How does a binder grip a surface made largely of loops, where greasy rings sit among bare backbone and polar side chains? That was the problem facing a nanobody against a pyridoxamine 5'-phosphate oxidase family protein from Actinomycetota. All structures and outcomes here come from a structure prediction model, and real binding may differ.

The target: MLDPQIRDLAQAKNFAALTVIPASGHPMTHVMWVDADDEHILINTDIDRAKAKAMDADPRVTVAIWDAENPYRYAEVRGRVVSSVAGQEAADHINKLAGKYVGGPYTFGPTDSRVLYRIEPIRQRMM

The starting nanobody: QVQLQESGGGLVQAGGSLRLSCTTSGRTFSILIVSWFRQAPGEEREFVGAINWDDGRTYYADSVKGRFTISRDNAKNTFYLQMNSLKTEDTAVYYCAALTGRRPSPPSLRMYWGQGTQVTVSS

In silico complex, binder last:
């Protein structure tokens, strides 16, 4: 179950660092948009991106989220990908994220290759 | 840094047309998306439409789809919002905005805003 303080941090307009394990075994970290529901950290990316391929092959991830207004307030979630969905649900979600971060729908490109990953927290810390 | 200036606002009768211009200057090579937003008195700013700089794809809010068109002048740092079949509910201050930065680096993304131009649609 996701800690409510961490859920709130992810739902606010903050960036996250997502760490995944690609086939090489060397961890890869990208700073990106983030979301959450009551149970999971939510990550949306294009199916063709290296982070998506890594998560499809190895579900182990770490997500760090910091408060944009107070960077001393941050969370670390050691997690596991438990689902990945494509299609309209992923498209709707990236449009929701765009609303949060840029004030309108997602306009960087088409949304038909987006994937929504749900990450179950295994270990979580709020600092 | 990018600067934006809107022009072309004014008073128009319902059913009429108006074309807004947005002129960009400064580090315009970094522009990824140009968007139009509007804000009526006492309301939150709302998305109207956008054009992706790279592929030219346009996006519109449902409330204006089919009536408004965004275009770009290839020879100038200017792009337009053509507004047709105007309704009284289109009355607002219209803003252009530029999202700049470097994909796929979200922290590099910056939004720059123009000062706004008033559009008033009379019945």

Residues are numbered sequentially along each chain, without an antibody numbering scheme. Each design was made from, and compared with, the best so far: the incumbent.

The first swap was Arg57→Leu in the binder's CDR2 loop, where arginine grazed target Pro110. The result was a large predicted loss. The model could not place the binder reliably, which so faint a contact does not explain.

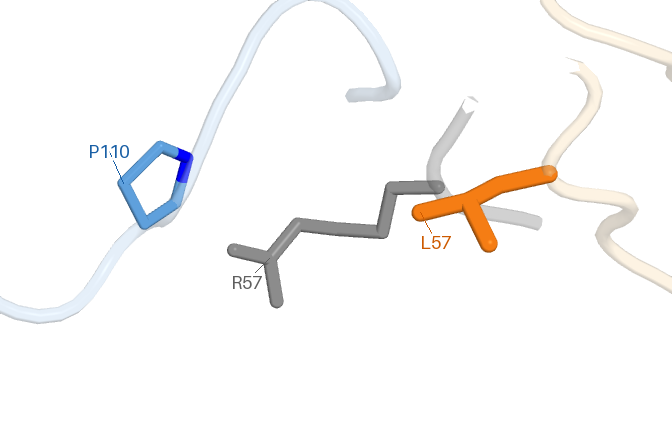
Arg57→Leu beside target Pro110, with the old side chain gray, the new one orange and the target blue. Only one of the repeated predictions is pictured each time, with dashes for its possible hydrogen bonds; the text goes by what most predictions agree on, which may be fewer bonds.

Next came Tyr59→Leu in CDR2, with Arg103→Asn and Leu109→Val in CDR3. Tyr59 had rested on target Thr107 and Leu109 on target Phe108, while Arg103 lay against Phe108 and hydrogen-bonded to its backbone and to target Tyr106. The trio was predicted to impair binding severely. No dependable pose emerged, perhaps because three shorter side chains left that loop unsupported.

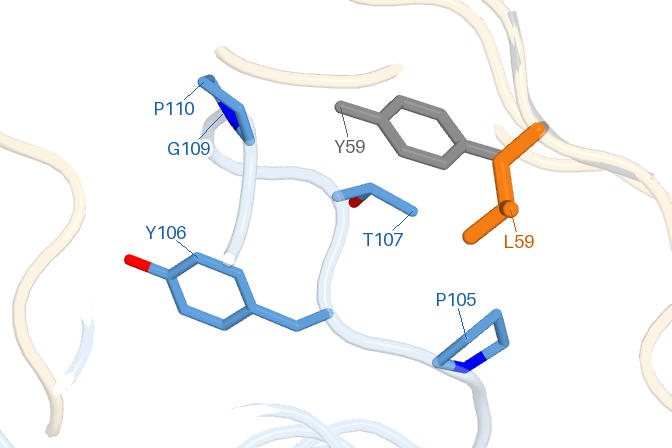
Tyr59→Leu, overlaid on the earlier pose, near target Tyr106 and Thr107.

Tyr59→Pro was combined with Leu99→Ile and Pro106→Glu. In CDR3, Leu99 had touched target Val102 and Phe108, and Pro106 target Phe15, Met32 and Trp33. A predicted loss followed, with the binder's position uncertain. Glutamate plausibly suited that nonpolar patch poorly, though its effect was not isolated.

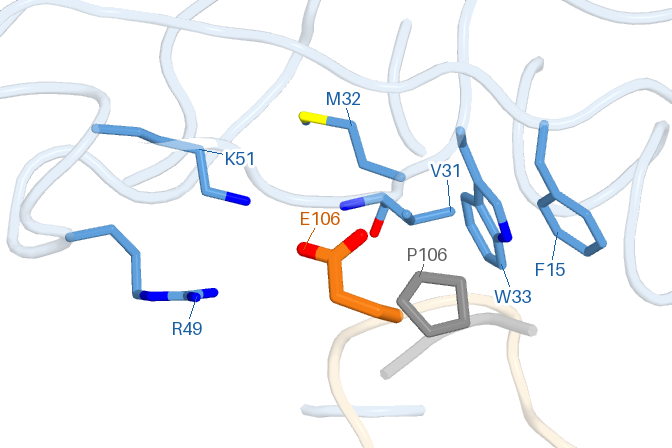
Pro106→Glu, overlaid on the earlier pose, near target Phe15, Met32 and Trp33.

Arg103→Val, alone, replaced the side chain bridging target Tyr106 and Phe108. Predicted binding fell sharply, and no trustworthy complex formed. Valine probably offered too little reach, and its side chain cannot hydrogen-bond.

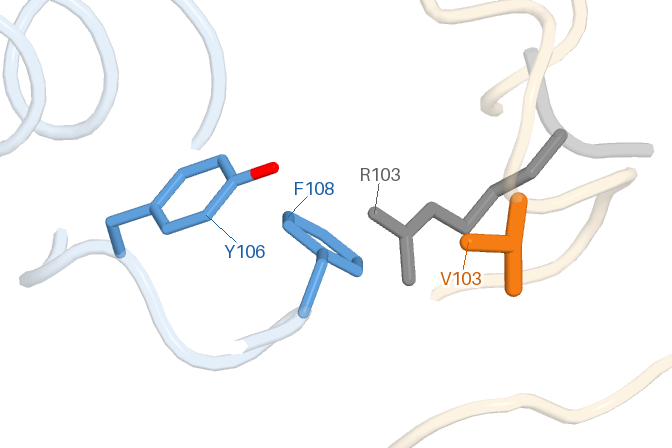
Arg103→Val with target Tyr106 and Phe108.

Arg57→Lys, Tyr59→Asn and Pro104→Ser changed the neighbors of target Pro110, Thr107 and Arg49, respectively. Together they brought a large predicted loss. Without a reliable pose, the missing tyrosine ring was only one suspect.

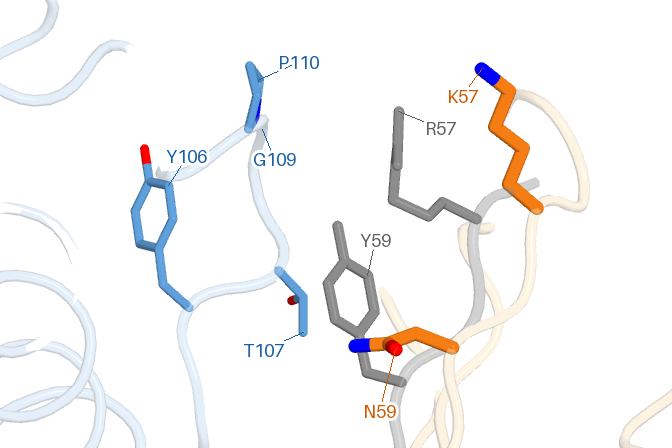
Tyr59→Asn and Arg57→Lys near target Thr107 and Pro110.

Another design joined Ala50→Trp, at a CDR2 contact with target Thr107, to Arg103→His and Pro106→Glu, at the contacts around target Phe108 and Trp33. It was predicted to impair binding greatly. The binder found no settled position; crowding by tryptophan or burial of glutamate could have contributed.

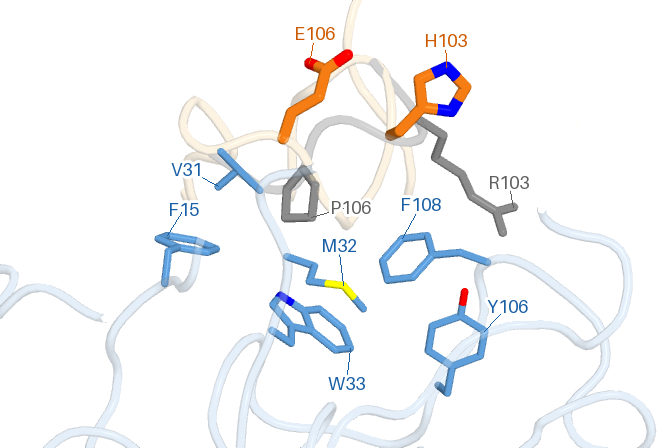
Pro106→Glu and Arg103→His among target Phe15, Trp33, Tyr106 and Phe108.

Arg57→Tyr and Tyr59→Ser, beside target Pro110 and Thr107, arrived with Pro107→Thr, whose proline had leaned on target strand residues Phe15 and Val31. The predicted loss was steep, and the docking unclear. Small polar groups may have been poor substitutes for the two packing rings.

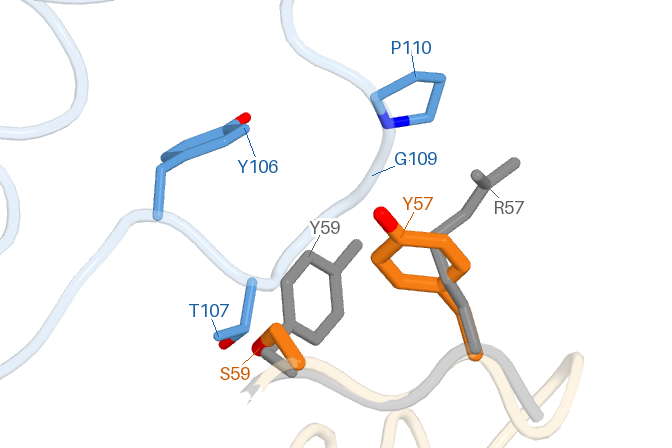
Tyr59→Ser and Arg57→Tyr, overlaid on the earlier pose, near target Thr107 and Pro110.

Tyr59→Gln changed only the ring lying on target Thr107. That was enough for a large predicted loss, with no credible pose. Threonine's methyl group can nestle against an aromatic face, which flexible glutamine presumably could not imitate.

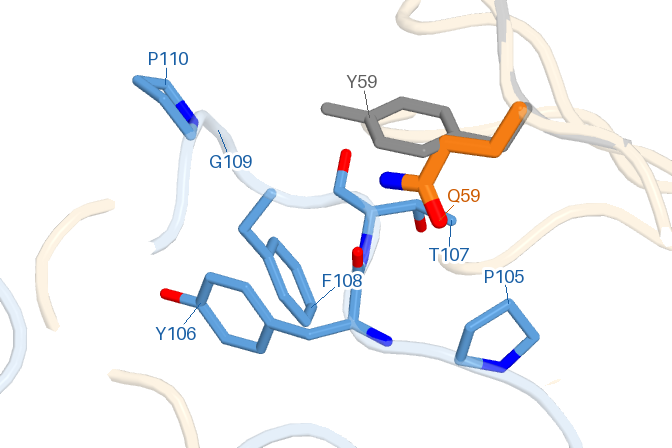
Tyr59→Gln, overlaid on the earlier pose, along target Pro105 to Pro110.

Arg103→Leu put a hydrocarbon in place of the hydrogen-bonding partner of target Tyr106 and Phe108. It was predicted to impair binding badly, and placement was again unreliable. In the starting design, still the incumbent, leucine apparently could not replace what arginine supplied.

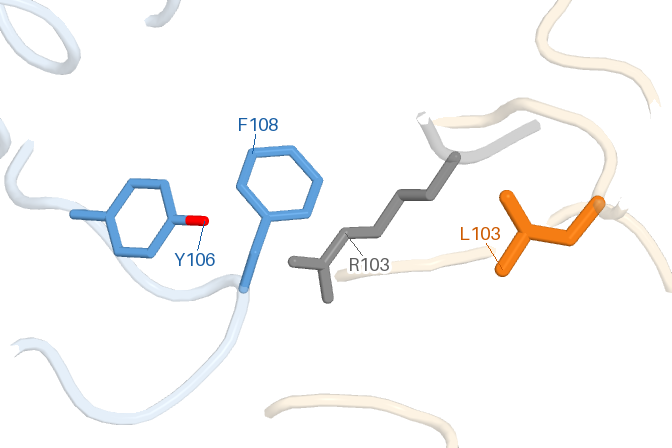
Arg103→Leu, overlaid on the earlier pose, with target Tyr106 and Phe108.

Pro104→Asp replaced the CDR3 proline resting against target Arg49. This was a predicted gain, and the design became the incumbent. Aspartate made no lasting target contact, so contacts do not explain the result, although longer-range attraction to Arg49 or a freer backbone might.

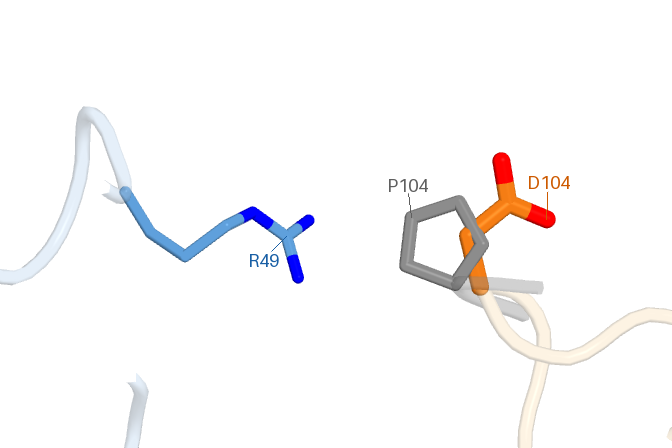
Pro104→Asp beside target Arg49.

With Asp104 carried forward, the next swaps were Leu99→Val, Arg103→Ile and Pro107→Leu. Leu99 had spanned target Val102 and Phe108, and Pro107 target Phe15 and Val31. Arg103 still made its hydrogen bonds but sat near another positive charge, target Arg114. The outcome was a predicted loss. Ile103 and binder Leu32 met Phe108, and Leu107 kept the proline's partners, but arginine's hydrogen bonds were gone and Val99 no longer reached Val102. That shortened reach may have been part of the cost.

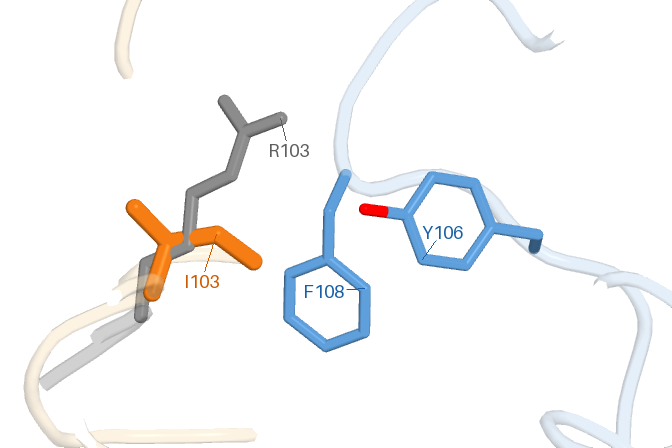
Arg103→Ile with target Tyr106 and Phe108.

Tyr59→Arg, Arg103→Tyr and Leu109→Gly altered three residues holding the target loop from Tyr106 to Phe108. Modelled binding dropped a long way, leaving no convincing pose. Losing both the ring at 59 and the entire side chain at 109 probably removed useful packing.

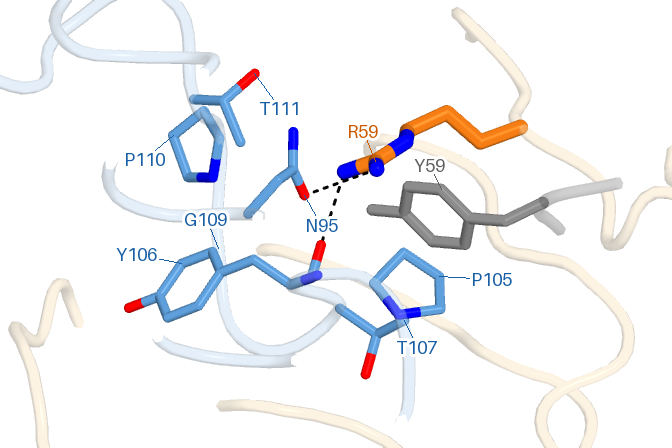
Tyr59→Arg near target Tyr106, Thr107 and Pro110.

Phe29→Ser, at a CDR1 position with no steady partner, accompanied Leu99→Ile and Arg103→Ile, at contacts with target Val102, Tyr106 and Phe108. The combination was predicted to improve binding, and all three swaps entered the incumbent. Ser29 stayed out of contact, Ile99 held both Val102 and Phe108, and Ile103 and binder Leu32 lay against Phe108. Surrounding that ring with hydrocarbon while removing a charge near target Arg114 may have outweighed the lost hydrogen bonds. Yet valine and leucine at 103 had fared badly before Asp104 arrived, and isoleucine had appeared in a losing design, so any benefit seemed to depend on shape and context.

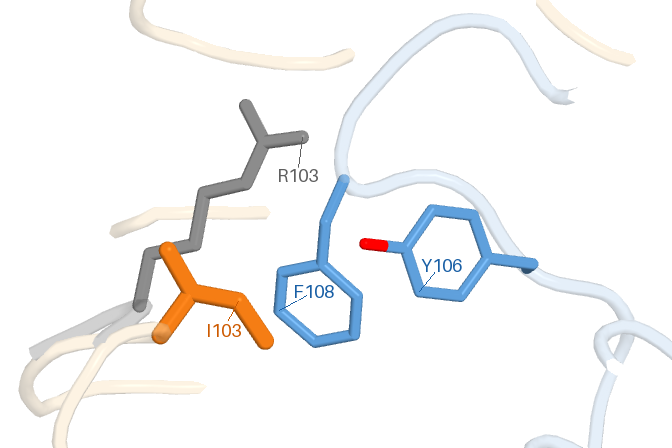
Arg103→Ile beside target Tyr106 and Phe108.

Ile33→Asn changed a CDR1 residue touching target Thr107 and Phe108, while Pro106→Val and Pro107→Val replaced the pair covering target Phe15, Val31, Met32 and Trp33. A large predicted loss resulted. Asn33 traded its packing for a hydrogen bond to Thr107, and Val106 retained only Trp33, though Val107 kept its partners. The new bond seemingly could not repay the lost nonpolar contact or proline's stiffness.

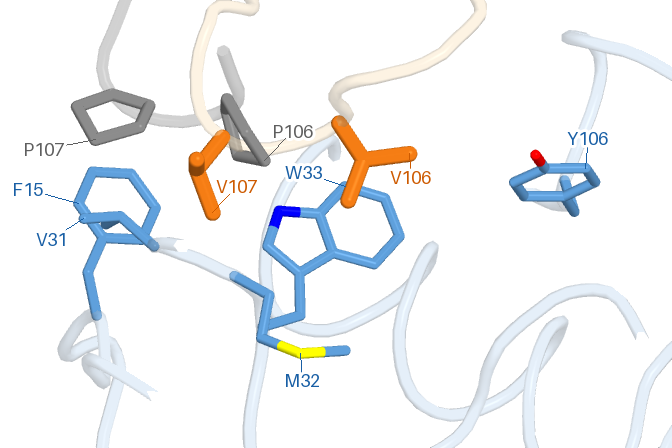
Pro106→Val and Pro107→Val with target Phe15, Val31, Met32 and Trp33.

Then came Ile33→Ser, Ile103→Glu and Asp104→Ser. Both isoleucines had touched target Phe108, Ile33 also met target Thr107, and Asp104 had no regular partner. The set was predicted to impair binding. Ser33 hydrogen-bonded to Thr107, Glu103 bonded to target Tyr106 while staying against Phe108, and Ser104 brushed target Arg49. Binder Leu109 gained target Trp33, but Pro106 lost target Phe15. Again, polar bonds may have been poor payment for the packing at binder position 33.

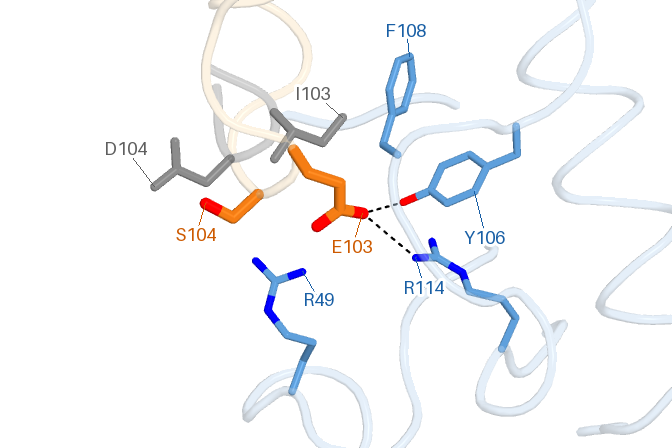
Ile103→Glu and Asp104→Ser with target Arg49, Tyr106, Phe108 and Arg114.

Ile33→Ser and Asp104→Ser were also tried with Ile99→Leu, at the contact with target Val102 and Phe108. Here the predicted loss was large. Leu99 kept both partners, Ser104 skimmed target Arg49 and Leu109 picked up target Trp33. Ser33 bonded to target Thr107 but let go of Phe108, a plausible cause alongside the missing negative charge.

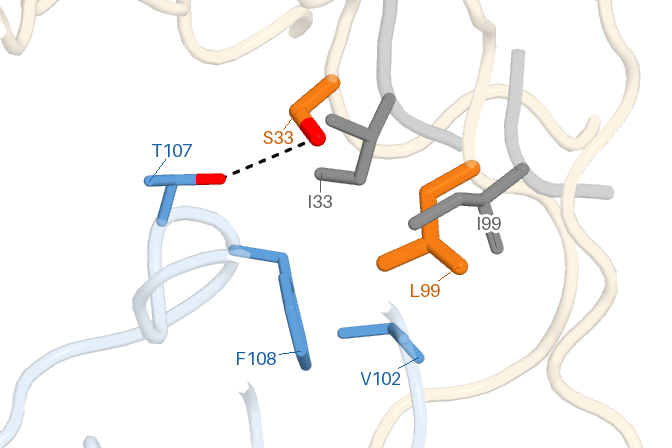
Ile99→Leu and Ile33→Ser with target Val102, Thr107 and Phe108.

Trp53→Val in CDR2 and Arg102→Asp in CDR3 changed residues without stable target contacts, and Met111→Ile changed one that just reached target Val102. A predicted gain made this the incumbent. Val53 and Asp102 remained unengaged and Ile111 still only grazed Val102, but Asp104 now formed a salt bridge with target Arg49, and Ile103 added target Trp33. A more negative CDR3 may have settled better near the target's arginines, though no single swap can take the credit.

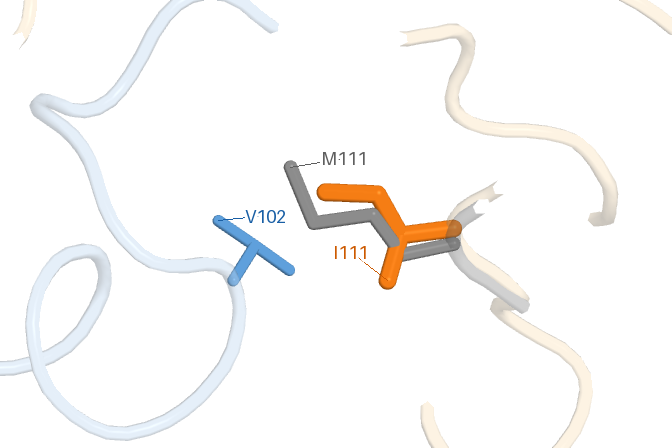
Met111→Ile beside target Val102.

Ile99→Leu, Ile103→Arg and Ile111→Met restored three starting residues where the isoleucines had, between them, touched target Trp33, Val102 and Phe108. This was predicted to impair binding. Leu99 kept its partners, Met111 pressed more fully on Val102, and Arg103 regained its hydrogen bonds but lacked the Trp33 contact. As a group, the isoleucines seemed to fit this nonpolar surface better.

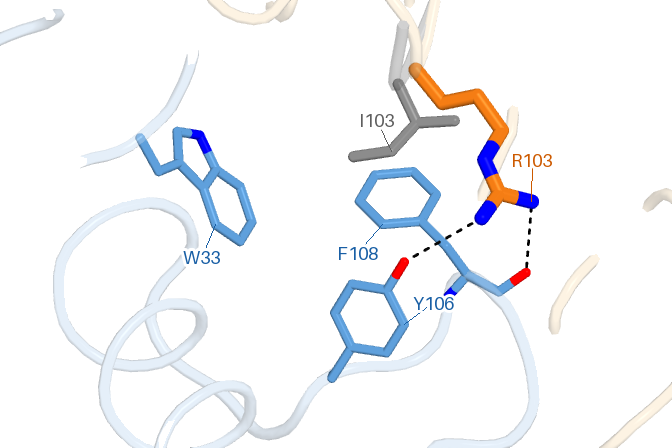
Ile103→Arg with target Trp33, Tyr106 and Phe108.

The best design overall therefore carried Phe29→Ser, Trp53→Val, Leu99→Ile, Arg102→Asp, Arg103→Ile, Pro104→Asp and Met111→Ile. It showed a large predicted gain over the start, with a confidently modelled interface.

Its sequence: QVQLQESGGGLVQAGGSLRLSCTTSGRTSSILIVSWFRQAPGEEREFVGAINVDDGRTYYADSVKGRFTISRDNAKNTFYLQMNSLKTEDTAVYYCAAITGDIDSPPSLRIYWGQGTQVTVSS

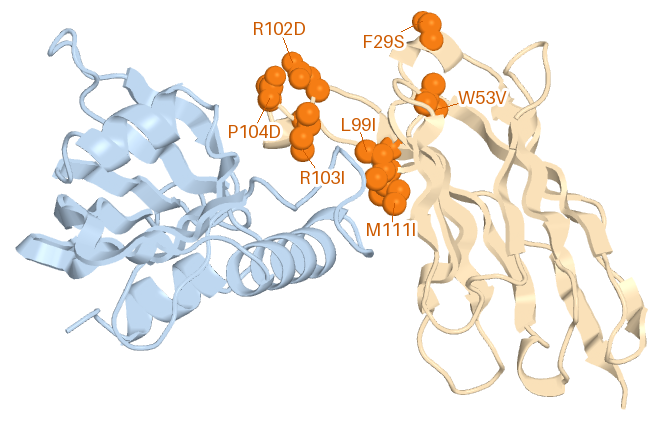
The final complex, with the target pale blue, the binder pale orange and the side chains that differ from the start as orange spheres.

The predictions favored a nonpolar collar around target Phe108, built from binder Leu32, Ile33, Ile99, Ile103 and Leu109, with Ile99 also reaching target Val102 and Ile103 target Trp33. Target Thr107 was held by small Ala50 and aromatic Tyr59, while binder Asn52, never varied, hydrogen-bonded to that loop's backbone. Binder Pro106 and Pro107 suited the greasy patch around target Phe15, and an acid at 104 complemented target Arg49.

The predictions disfavored leucine at binder position 57, every design that removed Tyr59, and the combinations with polar residues at binder positions 33, 106 or 107. They also argued against replacing Arg103 with valine or leucine alone: giving up its hydrogen bonds paid off only with isoleucine, in the company of other swaps.